The target is the autoproteolytic subunit of DNA polymerase V, an error-prone translesion polymerase, from Pseudomonadota. The binder is a nanobody, which reaches its target mainly through three loops, CDR1 to CDR3. Every structure and every binding outcome described here is calculated, not measured at the bench. Residues are numbered straight along each chain as shown.

Target sequence: MLARHIPDPPTLIGPIGVFTARSLPMLAMRAACGFPSPAEDFFREDDRLDLNEKLIANPPATFFAWADCGGSMVDYGIHDGDLLIVDRSINPRPGHTVLVLWEGGYTVKRLAVHANRFILLASKGHPAIVVPDDIELDVWGVVRSNVHFHV

Starting nanobody: QVQLVESGGGLVQTGGSLRLSCAASGRTDSINAMGWFRQAPGKEREFVSSINLIVGKTFYANSVKGRFTISRDNAKNTVYLQMNSLKAEDTAVYYCAASRRLTIGLRPEEGYDYWGQGTQVTVSS

A model of the two together, with the target as the first chain:
């Protein structure tokens, strides 16, 4: 492990505070990738979005963290600089992306099962971690979603 | 909160068999492992067997390996301990336990959050 790049753990921002609801317009159509979509009415009165409602299922248990994974989770859609939305009330299950304490540090992995063992997966080029049967796997929370910033 | 209720204990002769059941109720979607412990008079409580409900892996103490089998109901709210070839030293109160942890740590007893009241198993010659 010391000979490999080990990304810093995601930076925790803290628990969710009190937020003012902001109902913002949502496009009525899905954007196509690869084929142009006809432009139509962009807005309808009932097409509104509040990001707190969309992204935060359990506010007392939800925390924000900055991803700094060194590219280790790009196959799962997480890039450095992303805002991670972590929910501590979700019971971790195979298929979830988790913020986990491993070897004295927090890291982001995909939880999976193979051959009756838990596996912590990362992107291609990063080794998977086979969790021993009888040690405690300390999942701090489930990454419910992430926000990737292009600007 | 999870409640655990054991059943199936009783008196049995050496070489006989008994099947213990443990029914879990309450917030059972939060439990990830279940197991059995036992305590003989004058002794400390000891691990017998466990099953991880997510990966399906089973574990046994050396003293019971090959004689006891842990299994679960398809509904996943009940686990069983099939005890065969019983010996006098198997006499104890048997406790069901459940854990919210994805894996049990190095101390199996410390990894369990919920405990039943126990059921007596007595093996006579």
């Amino acid at each position: 492990m010391l000979a490999r790049h080990i990304p810093d753990p995601p930076t925790l921002i803290g628990p969710i505070g009190v937020f003012t609801a902001r109902s913002l317009p949502m496009l009525a159509m899905r954007a196509a990738c690869g084929f142009p979509s006809p432009a139509e009415d962009f807005f309808r009165e009932d097409d509104r979005l509040d990001l707190n409602e969309k992204l935060i299922a359990n506010p007392p248990a939800t925390f924000f963290a900055w991803a700094d994974c060194g590219g280790s989770m790009v196959d799962y859609g997480i890039h450095d600089g992303d805002l991670l939305i972590v929910d501590r009330s979700i019971n971790p299950r195979p298929g979830h992306t988790v913020l986990v304490l491993w070897e004295g540090g927090y890291t982001v992995k995909r939880l999976a099962v193979h051959a009756n063992r838990f596996i912590l997966l990362a992107s291609k080029g990063h080794p998977a971690i086979v969790v021993p049967d009888d040690i405690e796997l300390d999942v701090w929370g489930v990454v419910r979603s992430n926000v990737h910033f292009h600007v | 909160q999870v409640q655990l209720v054991e059943s199936g204990g009783g008196l049995v002769q050496t070489g006989g068999s008994l099947r213990l059941s443990c029914a879990a109720s309450g917030r059972t979607d939060s439990i990830n492992a279940m197991g059995w412990f036992r305590q003989a008079p004058g002794k400390e409580r000891e691990f017998v067997s466990s099953i991880n409900l997510i990966v399906g892996k089973t574990f046994y103490a050396n003293s019971v390996k090959g004689r006891f089998t842990i299994s679960r109901d398809n509904a996943k709210n009940t686990v069983y301990l099939q005890m065969n070839s019983l010996k006098a030293e198997d006499t104890a109160v048997y406790y069901c336990a459940a854990s919210r942890r994805l894996t049990i740590g190095l101390r199996p007893e410390e990894g369990y959050d919920y405990w039943g009241q126990g059921t007596q198993v007595t093996v006579s010659s």

In the starting design, CDR1 lies by the target's 91–94 loop, where Asp29 (through its backbone) and Asn32 hydrogen-bond to the target's Asn91 and Arg93. In CDR2, Ile54 and Val55 pack around the target's Phe118, while Lys57 forms a salt bridge with its Asp133, against which Phe59 packs. In CDR3, Arg101 pairs with the target's Glu136, Leu102 packs on Pro92, Phe118 and Leu137, and Thr103 packs on Phe118 and hydrogen-bonds to the backbone of Ile135 and Leu137. This design is the first parent.

## R101E with T103I

What happens when two neighbors in CDR3 change together, Arg101 to glutamate and Thr103 to isoleucine?

The candidate is a poorer predicted binder, and the parent stays. Arg101 had a salt bridge with the target's Glu136, and Thr103 had hydrogen bonds to the target backbone; the model finds no reliable placement for either replacement. Glutamate would bring a negative charge toward another negative charge, a likely problem, though the pair can't be separated.

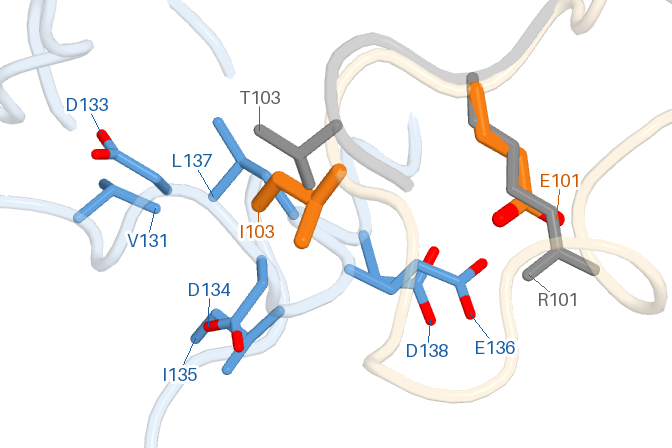
R101E and T103I laid onto the earlier design's pose, near the target's Asp133 to Glu136; old side chains are gray, new ones orange and target residues blue. Here and below, any dashes link polar atoms that lie close in one sampled model; the description keeps to bonds found in a majority of the models.

## S30D with T103S

Ser30, at the edge of the CDR1 contact, becomes aspartate, and Thr103 in CDR3 becomes serine. Does the complex gain or lose?

It loses: the pair is predicted to destabilize the complex, so neither swap is kept. Ser30 only grazed the target's Asn91, whereas Thr103 packed on Phe118 and bonded to the backbone nearby. Neither new residue settles into a dependable modelled position. Serine is smaller than threonine and may pack less well, but S30D could equally be responsible.

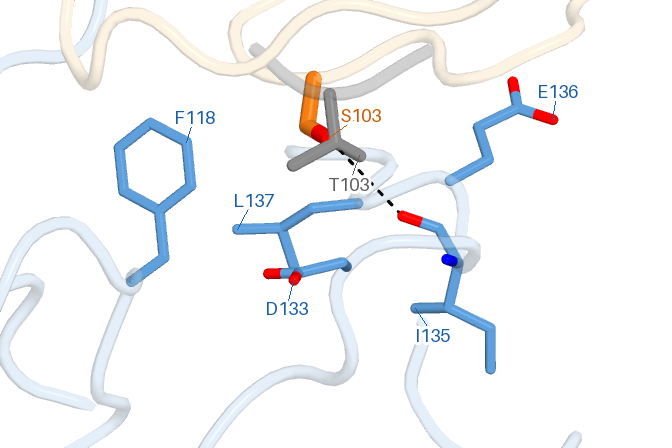
T103S beside the target's Phe118, Ile135, Glu136 and Leu137.

## N32L with V55W

How does the interface take a greasier CDR1 residue, leucine for Asn32, along with a much larger CDR2 residue, tryptophan for Val55?

Computed binding goes down, and the parent is unchanged. Asn32 hydrogen-bonded to the target's Asn91 and Arg93; Val55 packed among Val113, Asn116 and Phe118. The new side chains have no trustworthy modelled contacts. Leucine's side chain cannot hydrogen-bond, which may explain part of the loss, but V55W is not tested apart from it.

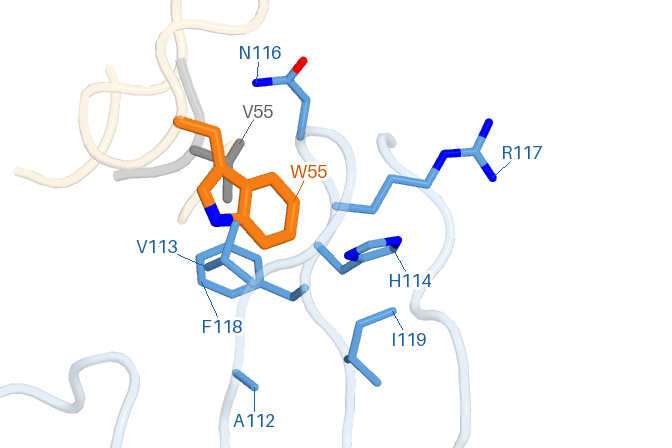
V55W laid onto the earlier design's pose, near the target's Val113, Asn116 and Phe118.

## D29W with I104Y

Two large aromatics arrive at once: tryptophan for Asp29 in CDR1 and tyrosine for Ile104 in CDR3. Can the interface hold them?

Predicted binding is weaker, so the parent remains. Asp29 reached the target's Asn91 and Arg93 through its backbone, and Ile104 made only slight contact with Glu136. After the swaps, neither position is modelled with confidence. The added bulk may disturb the fit, though which residue matters more is unknown.

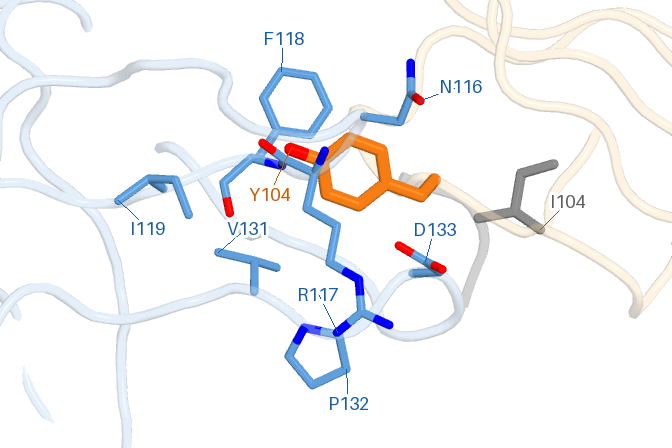
I104Y laid onto the earlier design's pose, near the target's Arg117, Phe118 and Asp133.

## G105N

Gly105, in CDR3, lies close to the target's Asp134, Ile135 and Glu136 but does little there. What does asparagine do in its place?

The swap is predicted to stabilize the complex by a large margin, and G105N joins the parent. Asn105 packs on the target's Asp133 and forms a backbone-to-backbone hydrogen bond with it. Leu102 gains a similar bond with Leu137, and Thr103 shifts its packing from Phe118 to Asp134 and Glu136. Some contacts of Ile54 and Phe59 are lost. Asparagine probably helps by offering a side chain that can pack where glycine has none.

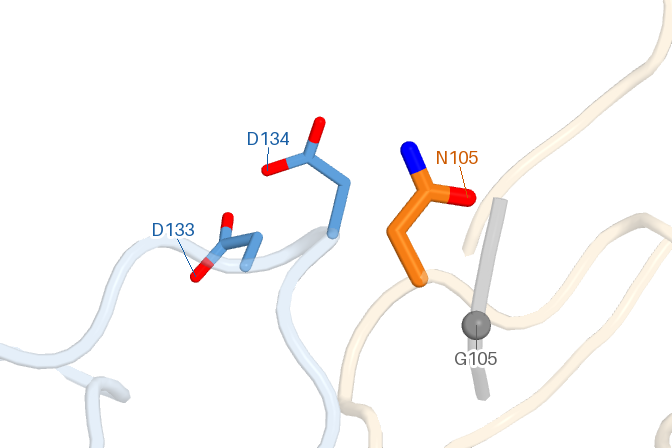
G105N with the old binder laid onto the new pose, beside the target's Asp133 and Asp134.

## S30N with N32W

With the new parent, CDR1 changes twice: Ser30 to asparagine and Asn32 to tryptophan. Is a big aromatic welcome here?

Not in this pairing, which is a far poorer predicted binder; the parent stands. Asn32 hydrogen-bonded to the target's Arg93 and Ser30 skimmed Asn91, but the model cannot place their replacements firmly. Tryptophan is much less polar than asparagine and may not replace that bond. S30N may also contribute.

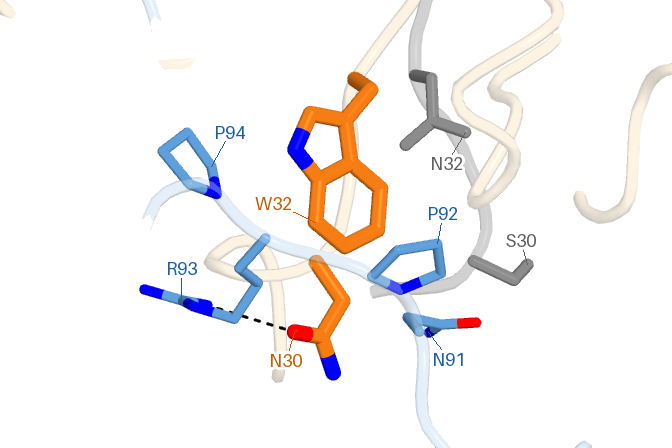
S30N and N32W near the target's Asn91, Pro92, Arg93 and Pro94.

## S30G with N32G

What if the same two CDR1 positions both become glycine, leaving almost no side chain?

This is predicted to be highly damaging, and neither glycine is carried forward. The hydrogen bond from Asn32 to the target's Arg93 disappears, leaving both positions with only glancing contact. Glycine has no side chain to make such a bond, a likely cause, although the two swaps come together.

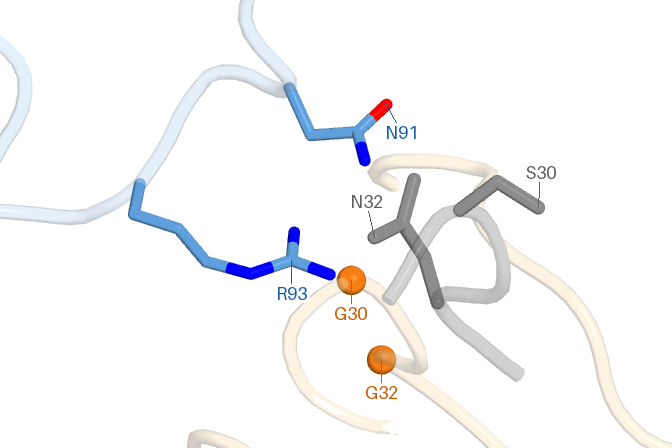
S30G and N32G near the target's Asn91 and Arg93.

## R101I

Arg101 now changes alone, to isoleucine. How much does this CDR3 position matter?

A great deal, by this calculation: computed binding goes down sharply, and Arg101 is retained. Arginine packed on the target's Glu136 and formed a salt bridge with it; isoleucine has no well-defined contact. Having no charge, it cannot pair with the acid, which probably accounts for much of the drop.

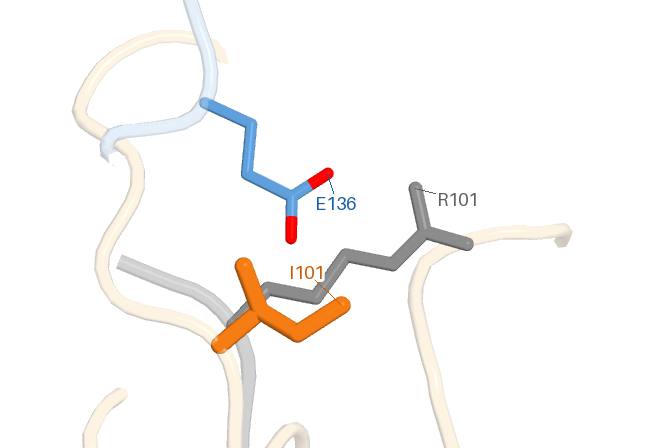
R101I laid onto the earlier design's pose, beside the target's Glu136.

## K57E

Lys57, in CDR2, has the target's Asp133 as its partner, with Arg117 also nearby. Could glutamate work with Arg117 instead?

It does find Arg117, yet predicted binding is much weaker, and the parent keeps Lys57. Glutamate forms a salt bridge with the target's Arg117 and both packs on and hydrogen-bonds to Asn116, but the salt bridge with Asp133 is gone. Putting a negative charge near Asp133 may cost more than the new contacts return; the contacts alone don't settle it.

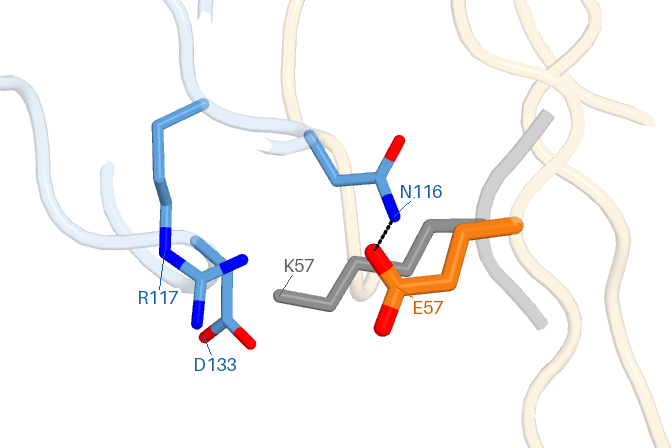
K57E near the target's Asn116, Arg117 and Asp133.

## N32Y with T103V

Asn32 in CDR1 becomes tyrosine while Thr103 in CDR3 becomes valine. What do an aromatic with a hydroxyl and a small greasy residue do together?

The candidate is a better predicted binder and becomes the parent with both swaps. Tyr32 packs on the target's Pro92 and hydrogen-bonds to its backbone, in place of Asn32's bond to Arg93. Val103 keeps the packing on Asp134 and Glu136 and adds Ile135. Asp29 and Ile54 gain contacts, while Leu102 loses some. Tyrosine's mix of ring and hydroxyl plausibly suits Pro92, but the pair shares the credit.

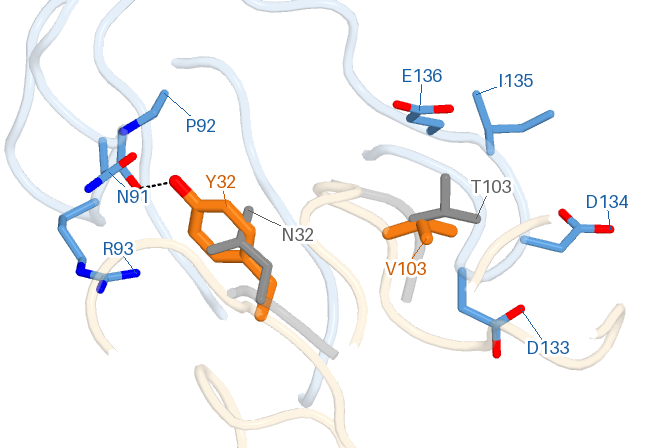
N32Y and T103V near the target's Pro92, Arg93, Asp134, Ile135 and Glu136.

## R101H with V103W

Can histidine stand in for Arg101 while tryptophan replaces Val103?

This pair is predicted to destabilize the complex strongly, so the parent is untouched. Arg101's salt bridge with the target's Glu136 and Val103's packing on Asp134, Ile135 and Glu136 give way to uncertain placements. Histidine is usually less positively charged than arginine, a possible reason, but tryptophan's bulk may matter too.

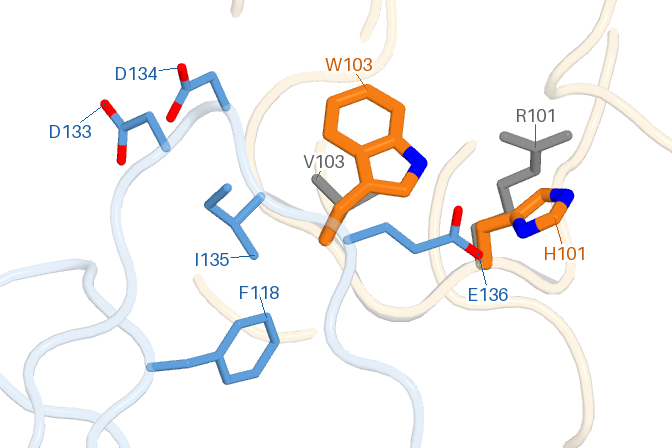
R101H and V103W near the target's Asp134, Ile135 and Glu136.

## Y32I with R101K

Lysine keeps the positive charge at position 101, while isoleucine removes the ring and hydroxyl at position 32. Where does that leave the complex?

Much worse off: the candidate is a far poorer predicted binder, and both swaps are dropped. Tyr32's contacts with the target's Pro92 and Arg101's pairing with Glu136 are no longer modelled with confidence. Isoleucine's side chain cannot hydrogen-bond, which may contribute; the test does not show whether lysine alone would be acceptable.

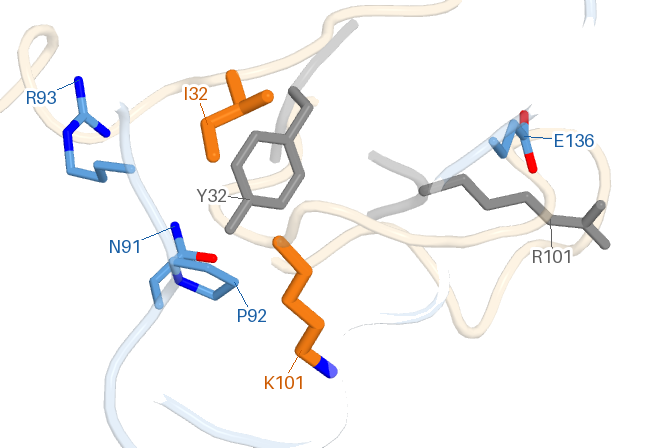
Y32I and R101K near the target's Asn91, Pro92, Arg93 and Glu136.

## I104M with E109P

Ile104, in CDR3, touches the target's Phe118 and Asp133; Glu109, farther along the loop, has no steady contact. What do methionine and proline bring?

Together they are predicted to be advantageous, and both enter the parent. Met104 keeps Ile104's contacts, including the backbone bond with Asp133, and adds packing on Arg117. Pro109 still makes no steady contact. Elsewhere, Lys57 hydrogen-bonds to the backbone of Asn116, although it also sits near the like-charged Arg117, and Phe59 packs on Asp133 again. Methionine's longer side chain may explain the added reach, but E109P's share is unknown.

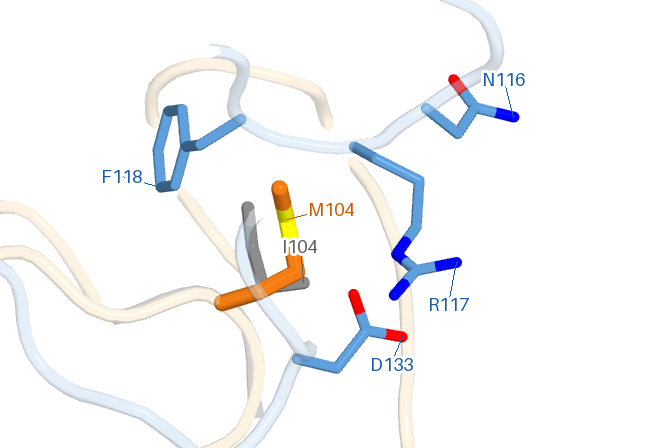
I104M near the target's Asn116, Arg117, Phe118 and Asp133.

## Y32N

Position 32 returns to its original asparagine, with everything else in the parent held fixed. Does tyrosine matter?

It appears to: predicted binding is weaker with asparagine, so Tyr32 stays. Asn32 hydrogen-bonds to the target's Asn91 and Arg93, but the packing on Pro92 and the bond to its backbone vanish, as does Asp29's additional bond to Asn91. The loss of the aromatic ring's packing is a likely reason.

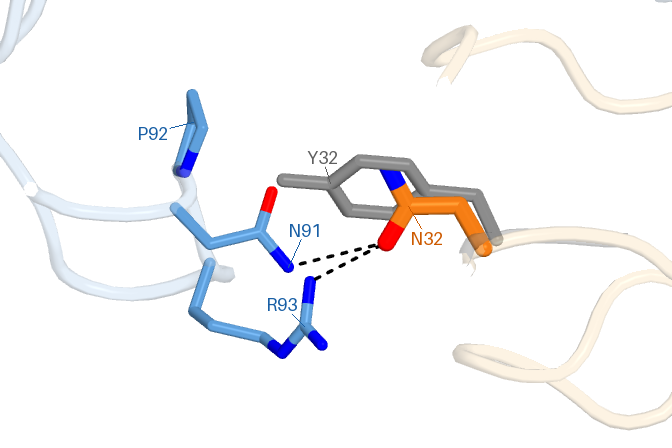
Y32N near the target's Asn91, Pro92 and Arg93.

## Y32N with N105R

The same asparagine returns, now with arginine replacing Asn105 in CDR3, close to the target's acids. Does the extra charge change the picture?

Computed binding still goes down relative to the parent, and neither swap is adopted. Arg105 keeps Asn105's contacts with Asp133 and adds a salt bridge with Asp134, while Leu102 packs on Pro92. Yet Tyr32's contacts with Pro92 are lost again. Since Y32N alone is also unfavorable, it probably contributes here; the effect of N105R by itself remains open.

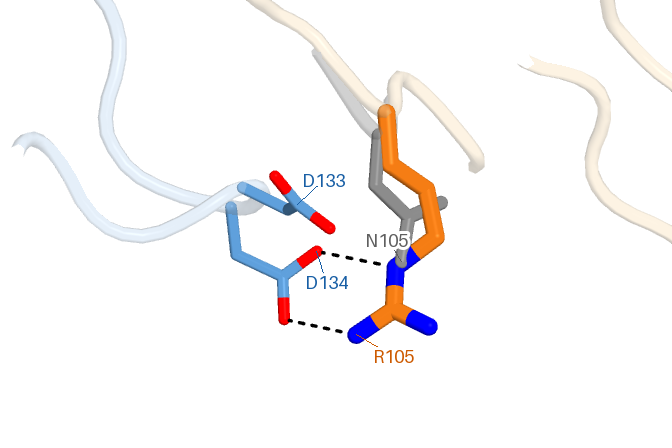
N105R beside the target's Asp133 and Asp134.

## The final design

The last parent is the overall best. It carries N32Y, T103V, I104M, G105N and E109P, and is predicted to bind far more strongly than the starting design.

Final nanobody: QVQLVESGGGLVQTGGSLRLSCAASGRTDSIYAMGWFRQAPGKEREFVSSINLIVGKTFYANSVKGRFTISRDNAKNTVYLQMNSLKAEDTAVYYCAASRRLVMNLRPPEGYDYWGQGTQVTVSS

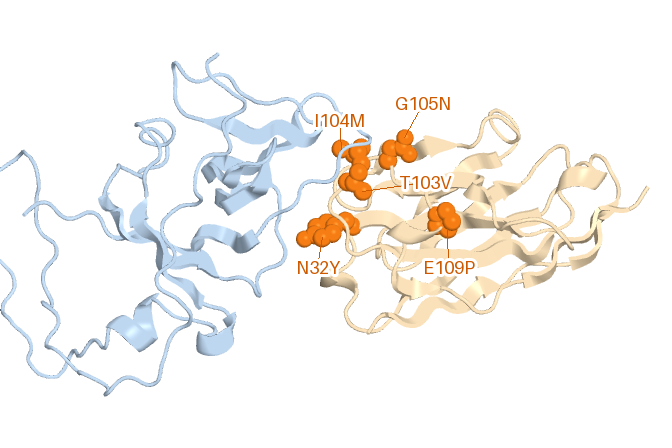
The whole final complex, with the target pale blue, the binder pale orange and the side chains that differ from the start shown as orange spheres.

## What this target wants from a binder

The predictions favor positive charge facing the target's acids. Arg101 opposite Glu136 is the clearest case: isoleucine alone is strongly unfavorable, and glutamate, histidine and lysine appear only in losing pairs. Lys57 opposite Asp133 should also stay positive, since glutamate fares much worse despite reaching Arg117.

At position 32, by the target's Pro92 and Arg93, the best choice tested is tyrosine, an aromatic that can also hydrogen-bond. Asparagine is weaker in a direct comparison; leucine, isoleucine, tryptophan and glycine all appear in losing pairs. At position 105, asparagine is strongly favored over glycine beside Asp133.

Valine at 103 and methionine at 104 belong to winning pairs, so their separate value is less certain. Ile54, Val55 and Leu102 supply greasy packing around Phe118 and its neighbors; only Val55 is challenged, by tryptophan in a losing pair. The predictions advise against acids facing Asp133 or Glu136, and against giving up the contacts with Pro92. They also urge caution with bulky aromatics at 29, 55, 103 and 104, where each was tried only alongside another swap.